Engineer: Which surface does this 69-residue minibinder cover on its target, a DUF2158 domain-containing protein from Pseudomonadota?

Target: MKYADGQQIRLGDRVKLGKDENGKVVCLIEVGEYLPGEDWLYLKEGIMTRFPQFGHIHYKKAEEDLQLIARAGEPPK

Starting binder: SELDIEAVIAITHKGKTYKIRITEDGDVYVEGEDPDYIAEIVKEAIKKTESKTASSLAIAITKAIKEAQ

A model of the two together, with the target as the first chain:
């Protein structure tokens, strides 16, 4: 599953939704990868994200409003 | 119904957690305190949202629940 700009969505990505720039990709459901405590595999498809102000948001497909800020362990560019 | 889930949103507000599941048919299921009341708030927020993207729904639903509390 890729962002709207064509970059691959990866576990631990820092993401933004509108003005909330503190989101994180916590589960890659179809790949079976997730951060500790973030087992959302029962949803079968897509990804799970976590935003401090919104909680968890499940994405079945890429949306333009969901944008990559930085990979895990990398500074934002 | 747990089949055909379109969106899952989990919100914590004032120490209470609401797990909200929205089906592709537009049904709303709430786990948490006062589920029928929260479900009605969520349904109204969904109706007001022209874009039915996961992003737009999450923003609208979070706002509606916080304003009702």
């Amino acid at each position: 599953m890729k962002y709207a700009d064509g970059q691959q969505i990866r576990l631990g990505d820092r993401v933004k939704l509108g003005k909330d720039e503190n989101g994180k990709v916590v589960c890659l459901i179809e790949v079976g990868e997730y951060l500790p405590g973030e087992d959302w595999l029962y949803l079968k498809e897509g990804i799970m994200t976590r935003f401090p102000q919104f909680g968890h948001i499940h994405y079945k497909k890429a949306e333009e409003d969901l944008q990559l800020i930085a990979r895990a362990g990398e500074p934002p560019k | 119904s747990e089949l055909d889930i379109e969106a899952v949103i989990a919100i914590t507000h004032k120490g209470k957690t609401y797990k909200i599941r929205i089906t592709e048919d537009g049904d709303v299921y709430v786990e948490g305190e006062d589920p029928d009341y929260i479900a009605e708030i969520v349904k109204e927020a969904i109706k007001k949202t022209e874009s039915k993207t996961a992003s737009s729904l999450a923003i609208a639903i979070t706002k509606a629940i916080k304003e009702a509390q």

Analyst: Mainly the target strand from Phe54 to Tyr59. The binder's first strand pairs with the backbone of target His56 and His58, while its second helix lies over target Leu17, Phe54, Ile57 and Tyr59 and hydrogen-bonds to Glu63. All structures and binding effects here are computed, not measured, and may be mistaken.

Engineer: For the first step, tag the binder's A58P, I59K variant: better, worse or tie?

Analyst: Far worse, as predicted, so the start remains the reference, the best design so far. In the second helix, Ala58 rests on target Ile57, and Ile59 on target Leu17 and Phe54. The variant cannot be placed reliably. Proline may disrupt the helix, and lysine brings charge to a nonpolar patch.

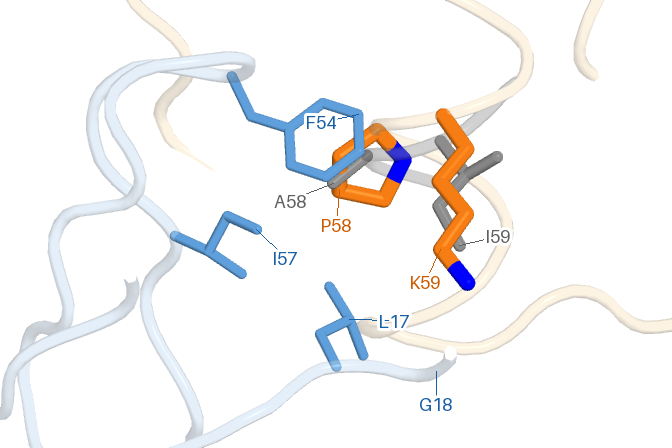
A58P and I59K near target Leu17, Phe54 and Ile57, with old side chains gray, new ones orange and target residues blue. Only one of the repeated predictions is pictured each time, with dashes for its possible hydrogen bonds; the discussion ignores those that don't recur across predictions.

Engineer: Following L3Y and V8A, how does the binder compare with the reference?

Analyst: It is predicted to bind better, and both substitutions stay. Loop position 3 makes no lasting contact either way. On the first strand, Ala8 keeps valine's contact with target Leu43 and backbone bond to His58, and now also nestles against His58. Binder Ala10 and Lys19 reach target Trp40, and Ser55 bonds to target Asp65. The smaller side chain may allow closer seating, though its effect is not isolated.

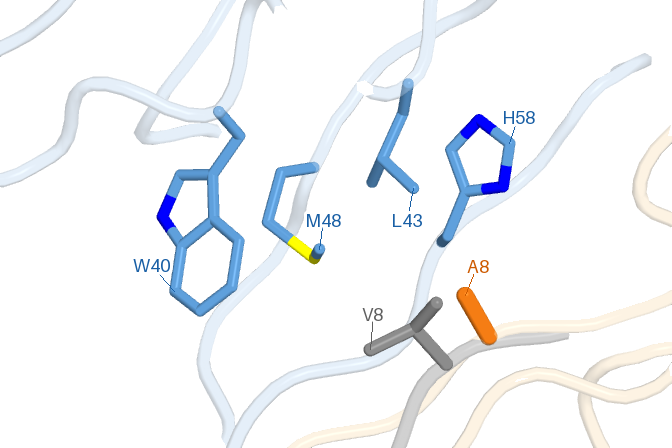
V8A beside target Trp40, Leu43 and His58.

Engineer: How's binding affected by E24I?

Analyst: It isn't, really, in the prediction, and the reference stands. This loop position loses its salt bridge to target Lys60, suggesting that the pairing contributes little.

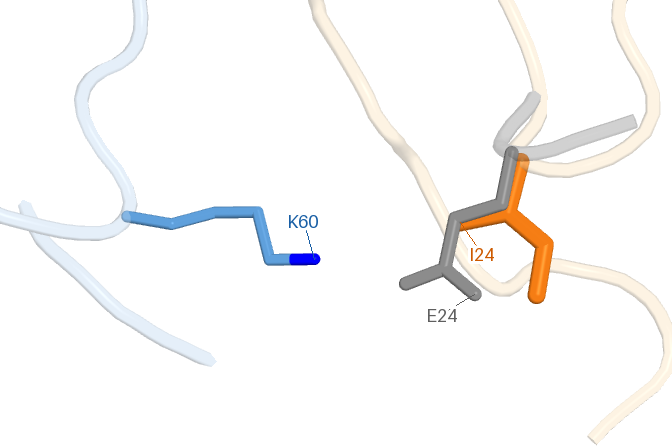
E24I beside target Lys60.

Engineer: Describe the binding consequence of A8Q with A58L.

Analyst: Decline, predicted to be steep, so neither stays. The alanines sit against target Leu43, His58 and Ile57, and without them no dependable bound arrangement emerges. Either larger side chain could crowd the interface.

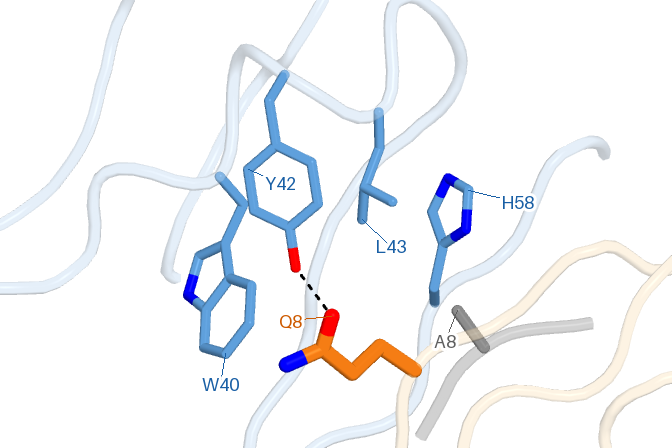
A8Q near target Trp40, Tyr42, Leu43 and His58.

Engineer: Is A10W better, worse or a tie?

Analyst: Worse, by prediction, so Ala10 stays. Tryptophan keeps the strand's backbone bond to target His56 and touches Trp40, Leu43 and Met48. However, binder Ala8 loses its packing against target Leu43 and His58, and Lys19 leaves target Trp40. The large ring seems to displace its neighbours.

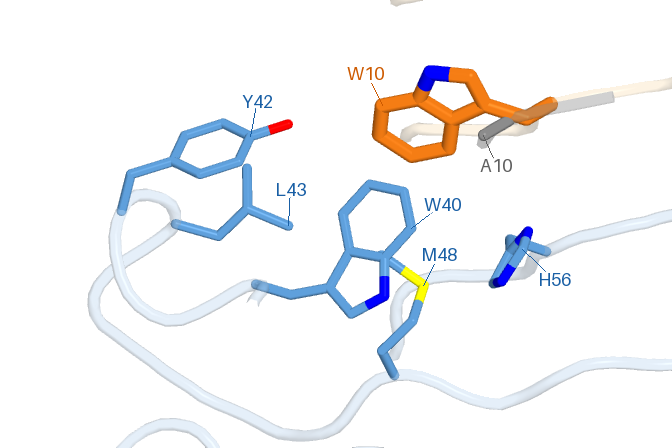
A10W among target Trp40, Leu43, Met48 and His56.

Engineer: After I9V, how does binding compare with the reference?

Analyst: It is computed to be better, making this the new reference. On the first strand, Ile9 grazes target His56 and Ile57, and valine grazes only His56. These contacts don't explain the gain.

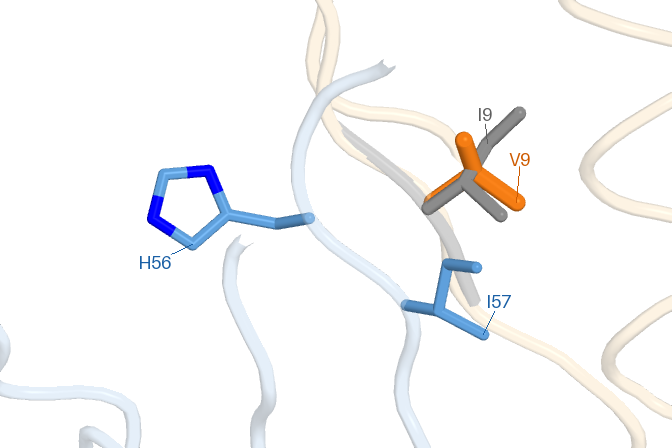
I9V beside target His56 and Ile57.

Engineer: How do E6F, R21E and A54S together affect binding?

Analyst: Negatively, in the prediction, and the reference holds. Position 6 only brushes target Lys60 either way. On the second strand, Glu21 trades arginine's contact with target Leu43 for a hydrogen bond to Tyr42. In the second helix, Ser54 adds bonds to target Glu63 and the His58 backbone. Binder Ile5 and Lys19 gain contacts too, while Ala10 loses target Trp40. No single cause stands out.

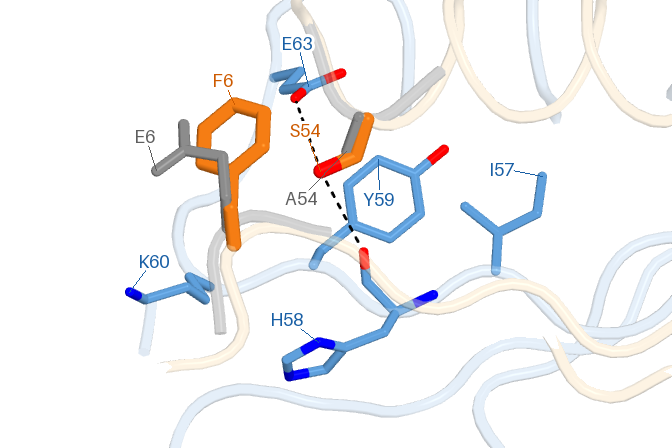
A54S and E6F near target His58, Tyr59, Lys60 and Glu63.

Engineer: A verdict on the consequence of E2N?

Analyst: Decline, as modelled, so Glu2 stays. Neither residue in this loop holds a stable contact with the target, which leaves the result unexplained.

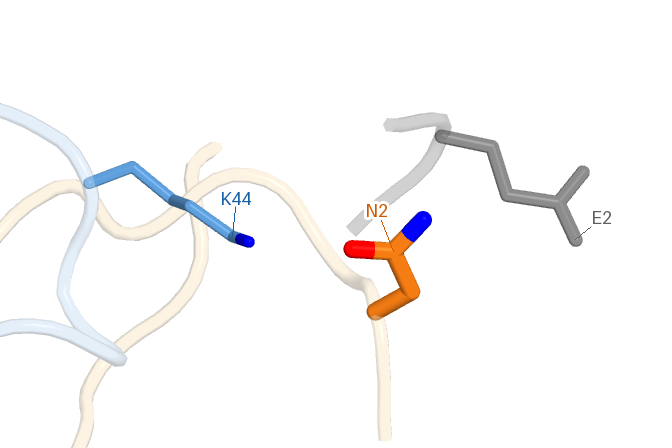
E2N and target Lys44, with the old binder overlaid on the new pose.

Engineer: Tag K19M with R21V: better, worse or tie?

Analyst: Worse is the prediction, and both are dropped. On the second strand, Met19 touches target Trp40 as lysine does, but Val21 loses arginine's contact with target Leu43. Valine may be too short, although this step also removes two positive charges.

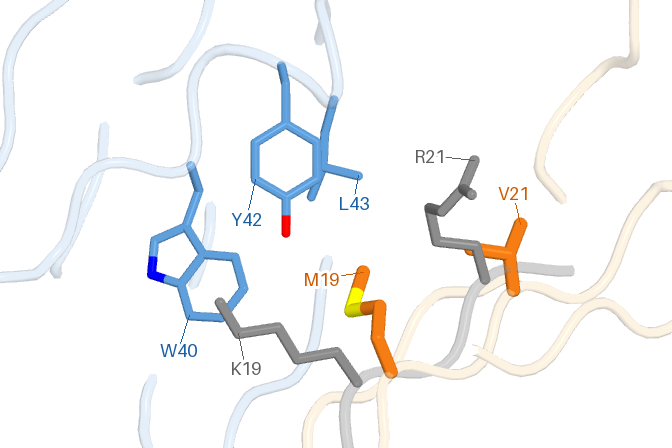
K19M and R21V near target Trp40, Tyr42 and Leu43.

Engineer: With E6F, A54S and T62V, how does the binder compare?

Analyst: It is expected to bind better and becomes the reference. Phe6 still only skims target Lys60. Ser54 keeps alanine's contacts with target Tyr59 and Glu63 and adds a hydrogen bond to Glu63. Further along that helix, Val62 meets target Phe54 with a methyl replacing threonine's hydroxyl, plausibly a better match for the ring. The credit cannot be divided.

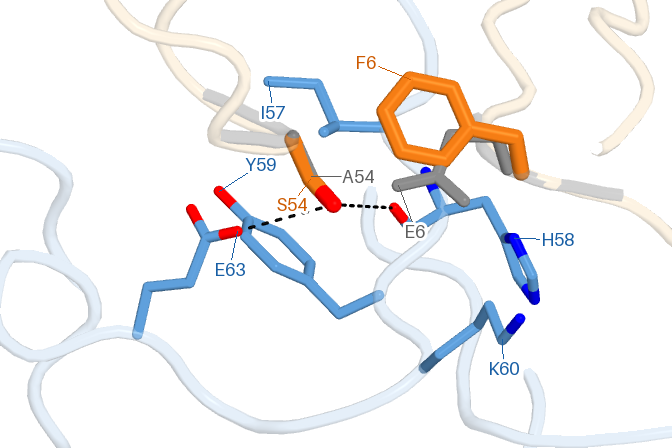
A54S and E6F beside target Tyr59, Lys60 and Glu63.

Engineer: How's binding affected by A7M plus R21E?

Analyst: Positively, as computed, and both carry forward. Met7 makes a faint new contact with target His58, and neighbouring Ala8 gains another hydrogen bond to it. Glu21 swaps arginine's packing against target Tyr42 and Leu43 for a hydrogen bond to Tyr42, while binder Ala10 and Lys19 lose target Trp40. R21E also appears in an earlier losing combination, so its value may depend on context.

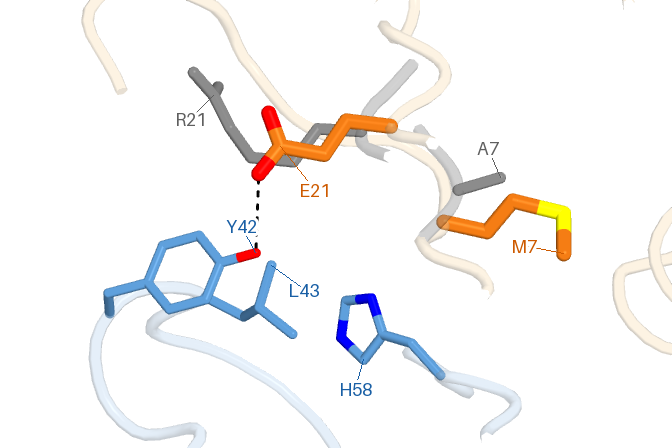
R21E and A7M near target Tyr42, Leu43 and His58.

Engineer: Sum up A8I, A10L and K66Q.

Analyst: Decline, and a large predicted one, so none stays. The strands still pair, but Ile8 loses the packing and extra bond to target His58. In the second helix, Gln66 gives up lysine's bond to the target Gln53 backbone. Bonds from binder Glu21 to target Tyr42 and from Ser55 to target Asp65 also vanish. Bulk on the strand may wedge the partners apart.

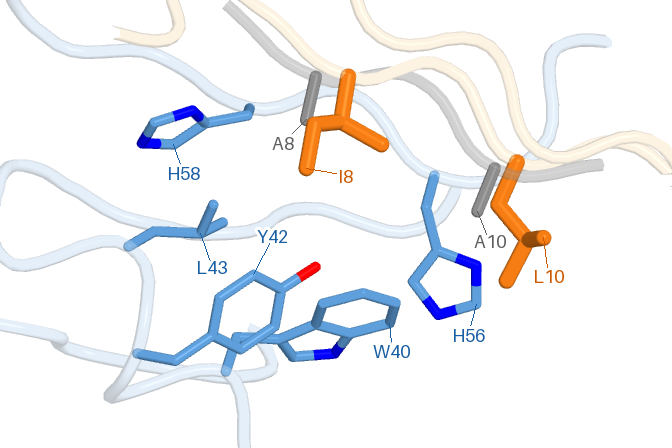
A8I and A10L near target Trp40, Leu43, His56 and His58.

Engineer: Better, worse or tie for M7L with A10G?

Analyst: Worse, as modelled, leaving the reference unchanged. Leu7 only brushes target Ile57 and His58. Gly10 keeps the backbone bond to target His56 but has no methyl to rest against it. Binder Ile5 and Ala8 each lose a hydrogen bond, to target Lys60 and His58 respectively. Glycine's flexibility may loosen the strand.

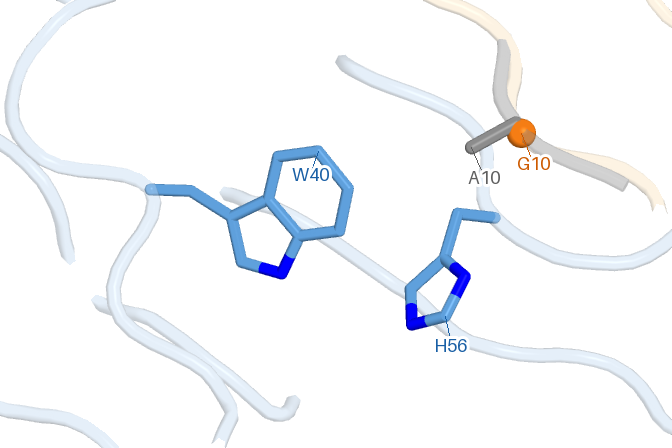
A10G beside target Trp40 and His56.

Engineer: Following K19R, how does the binder compare with the reference?

Analyst: It is predicted to bind comparably, so the reference stays. Lysine lightly touches target Trp40 and Tyr42, whereas arginine hydrogen-bonds to Tyr42, apparently to little benefit.

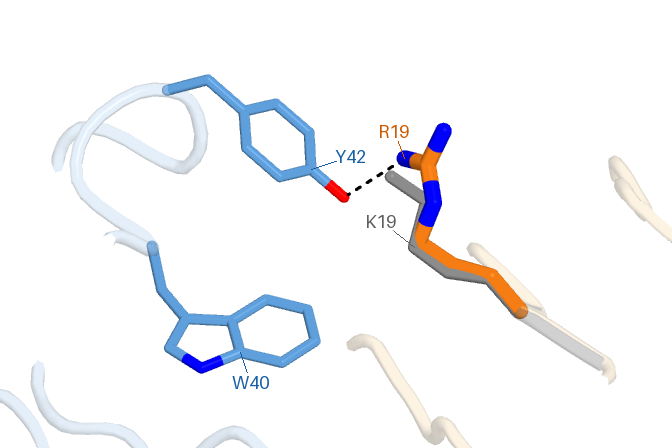
K19R beside target Trp40 and Tyr42.

Engineer: How do A8R and I59V affect binding?

Analyst: Very negatively, by prediction, and both are discarded. Arg8 pairs with target His56 instead of His58 and lies against Trp40, suggesting that the strand slips to accommodate it. The shorter Val59 keeps target Phe54 but loses Leu17.

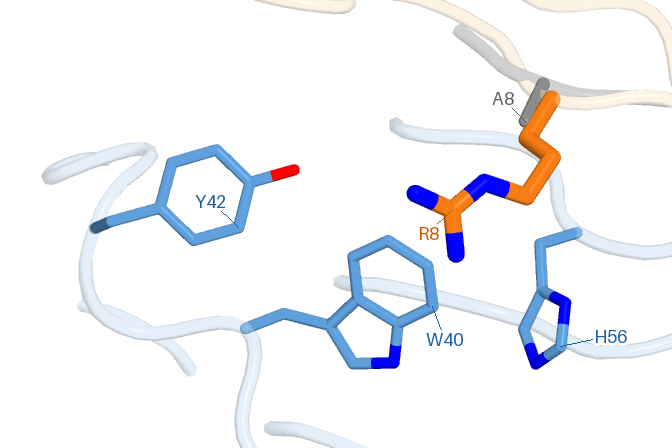
A8R near target Trp40, Tyr42 and His56, with the old binder overlaid on the new pose.

Engineer: What follows from I11F, K19R and V42A?

Analyst: Improvement, as predicted, and all three stay. On the first strand, Phe11 newly grazes target Phe54 and Gly55. Arg19 leans on target Tyr42, while binder position 42, in the first helix, has no lasting target contact either way. Binder Ala10 shifts its packing from target His56 to Trp40, Ala8 stops packing against target His58, and Ser54 bonds to that residue's backbone. Since K19R alone ties, the gain probably needs at least one of the other substitutions.

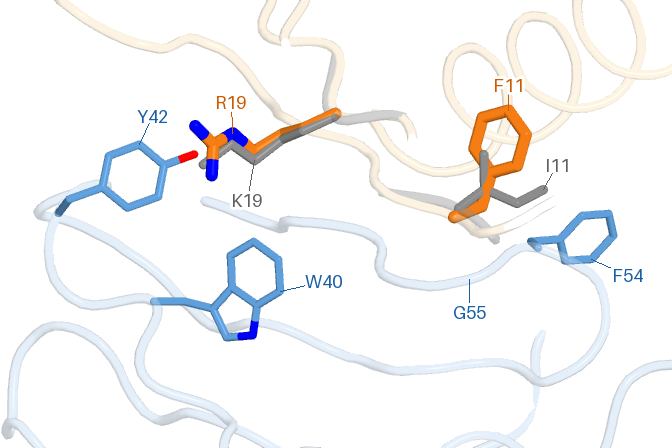
K19R and I11F near target Trp40, Tyr42, Phe54 and Gly55.

Engineer: Which design is best overall?

Analyst: This latest reference, predicted to bind far better than the start, with a confidently modelled interface: SEYDIFMAVAFTHKGKTYRIEITEDGDVYVEGEDPDYIAEIAKEAIKKTESKTSSSLAIAIVKAIKEAQ

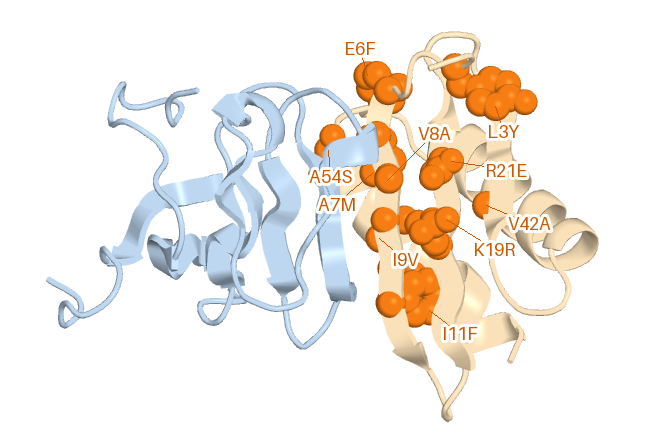
The whole final complex, with the target pale blue, the binder pale orange and side chains that differ from the start as orange spheres.

Engineer: What does this target want from a binder?

Analyst: The predictions favor a strand whose positions 8 and 10 pair with target His58 and His56, with alanine at both to fit against Leu43 and Trp40. In the second helix, they favor small polar Ser54 and Ser55 bonding around target Glu63 and Asp65, then Ala58 on target Ile57 and nonpolar Ile59 and Val62 on target Phe54. Binder Arg19 and Glu21 suit target Tyr42, though neither shows a benefit alone.

They disfavor tryptophan at binder position 10, along with combinations that put bulk at 8, leucine or glycine at 10, proline or leucine at 58, or lysine or valine at 59. Because those substitutions come in groups, each one's share is uncertain. Overall, preserving the close fit of strand and helix appears to matter more than adding contacts.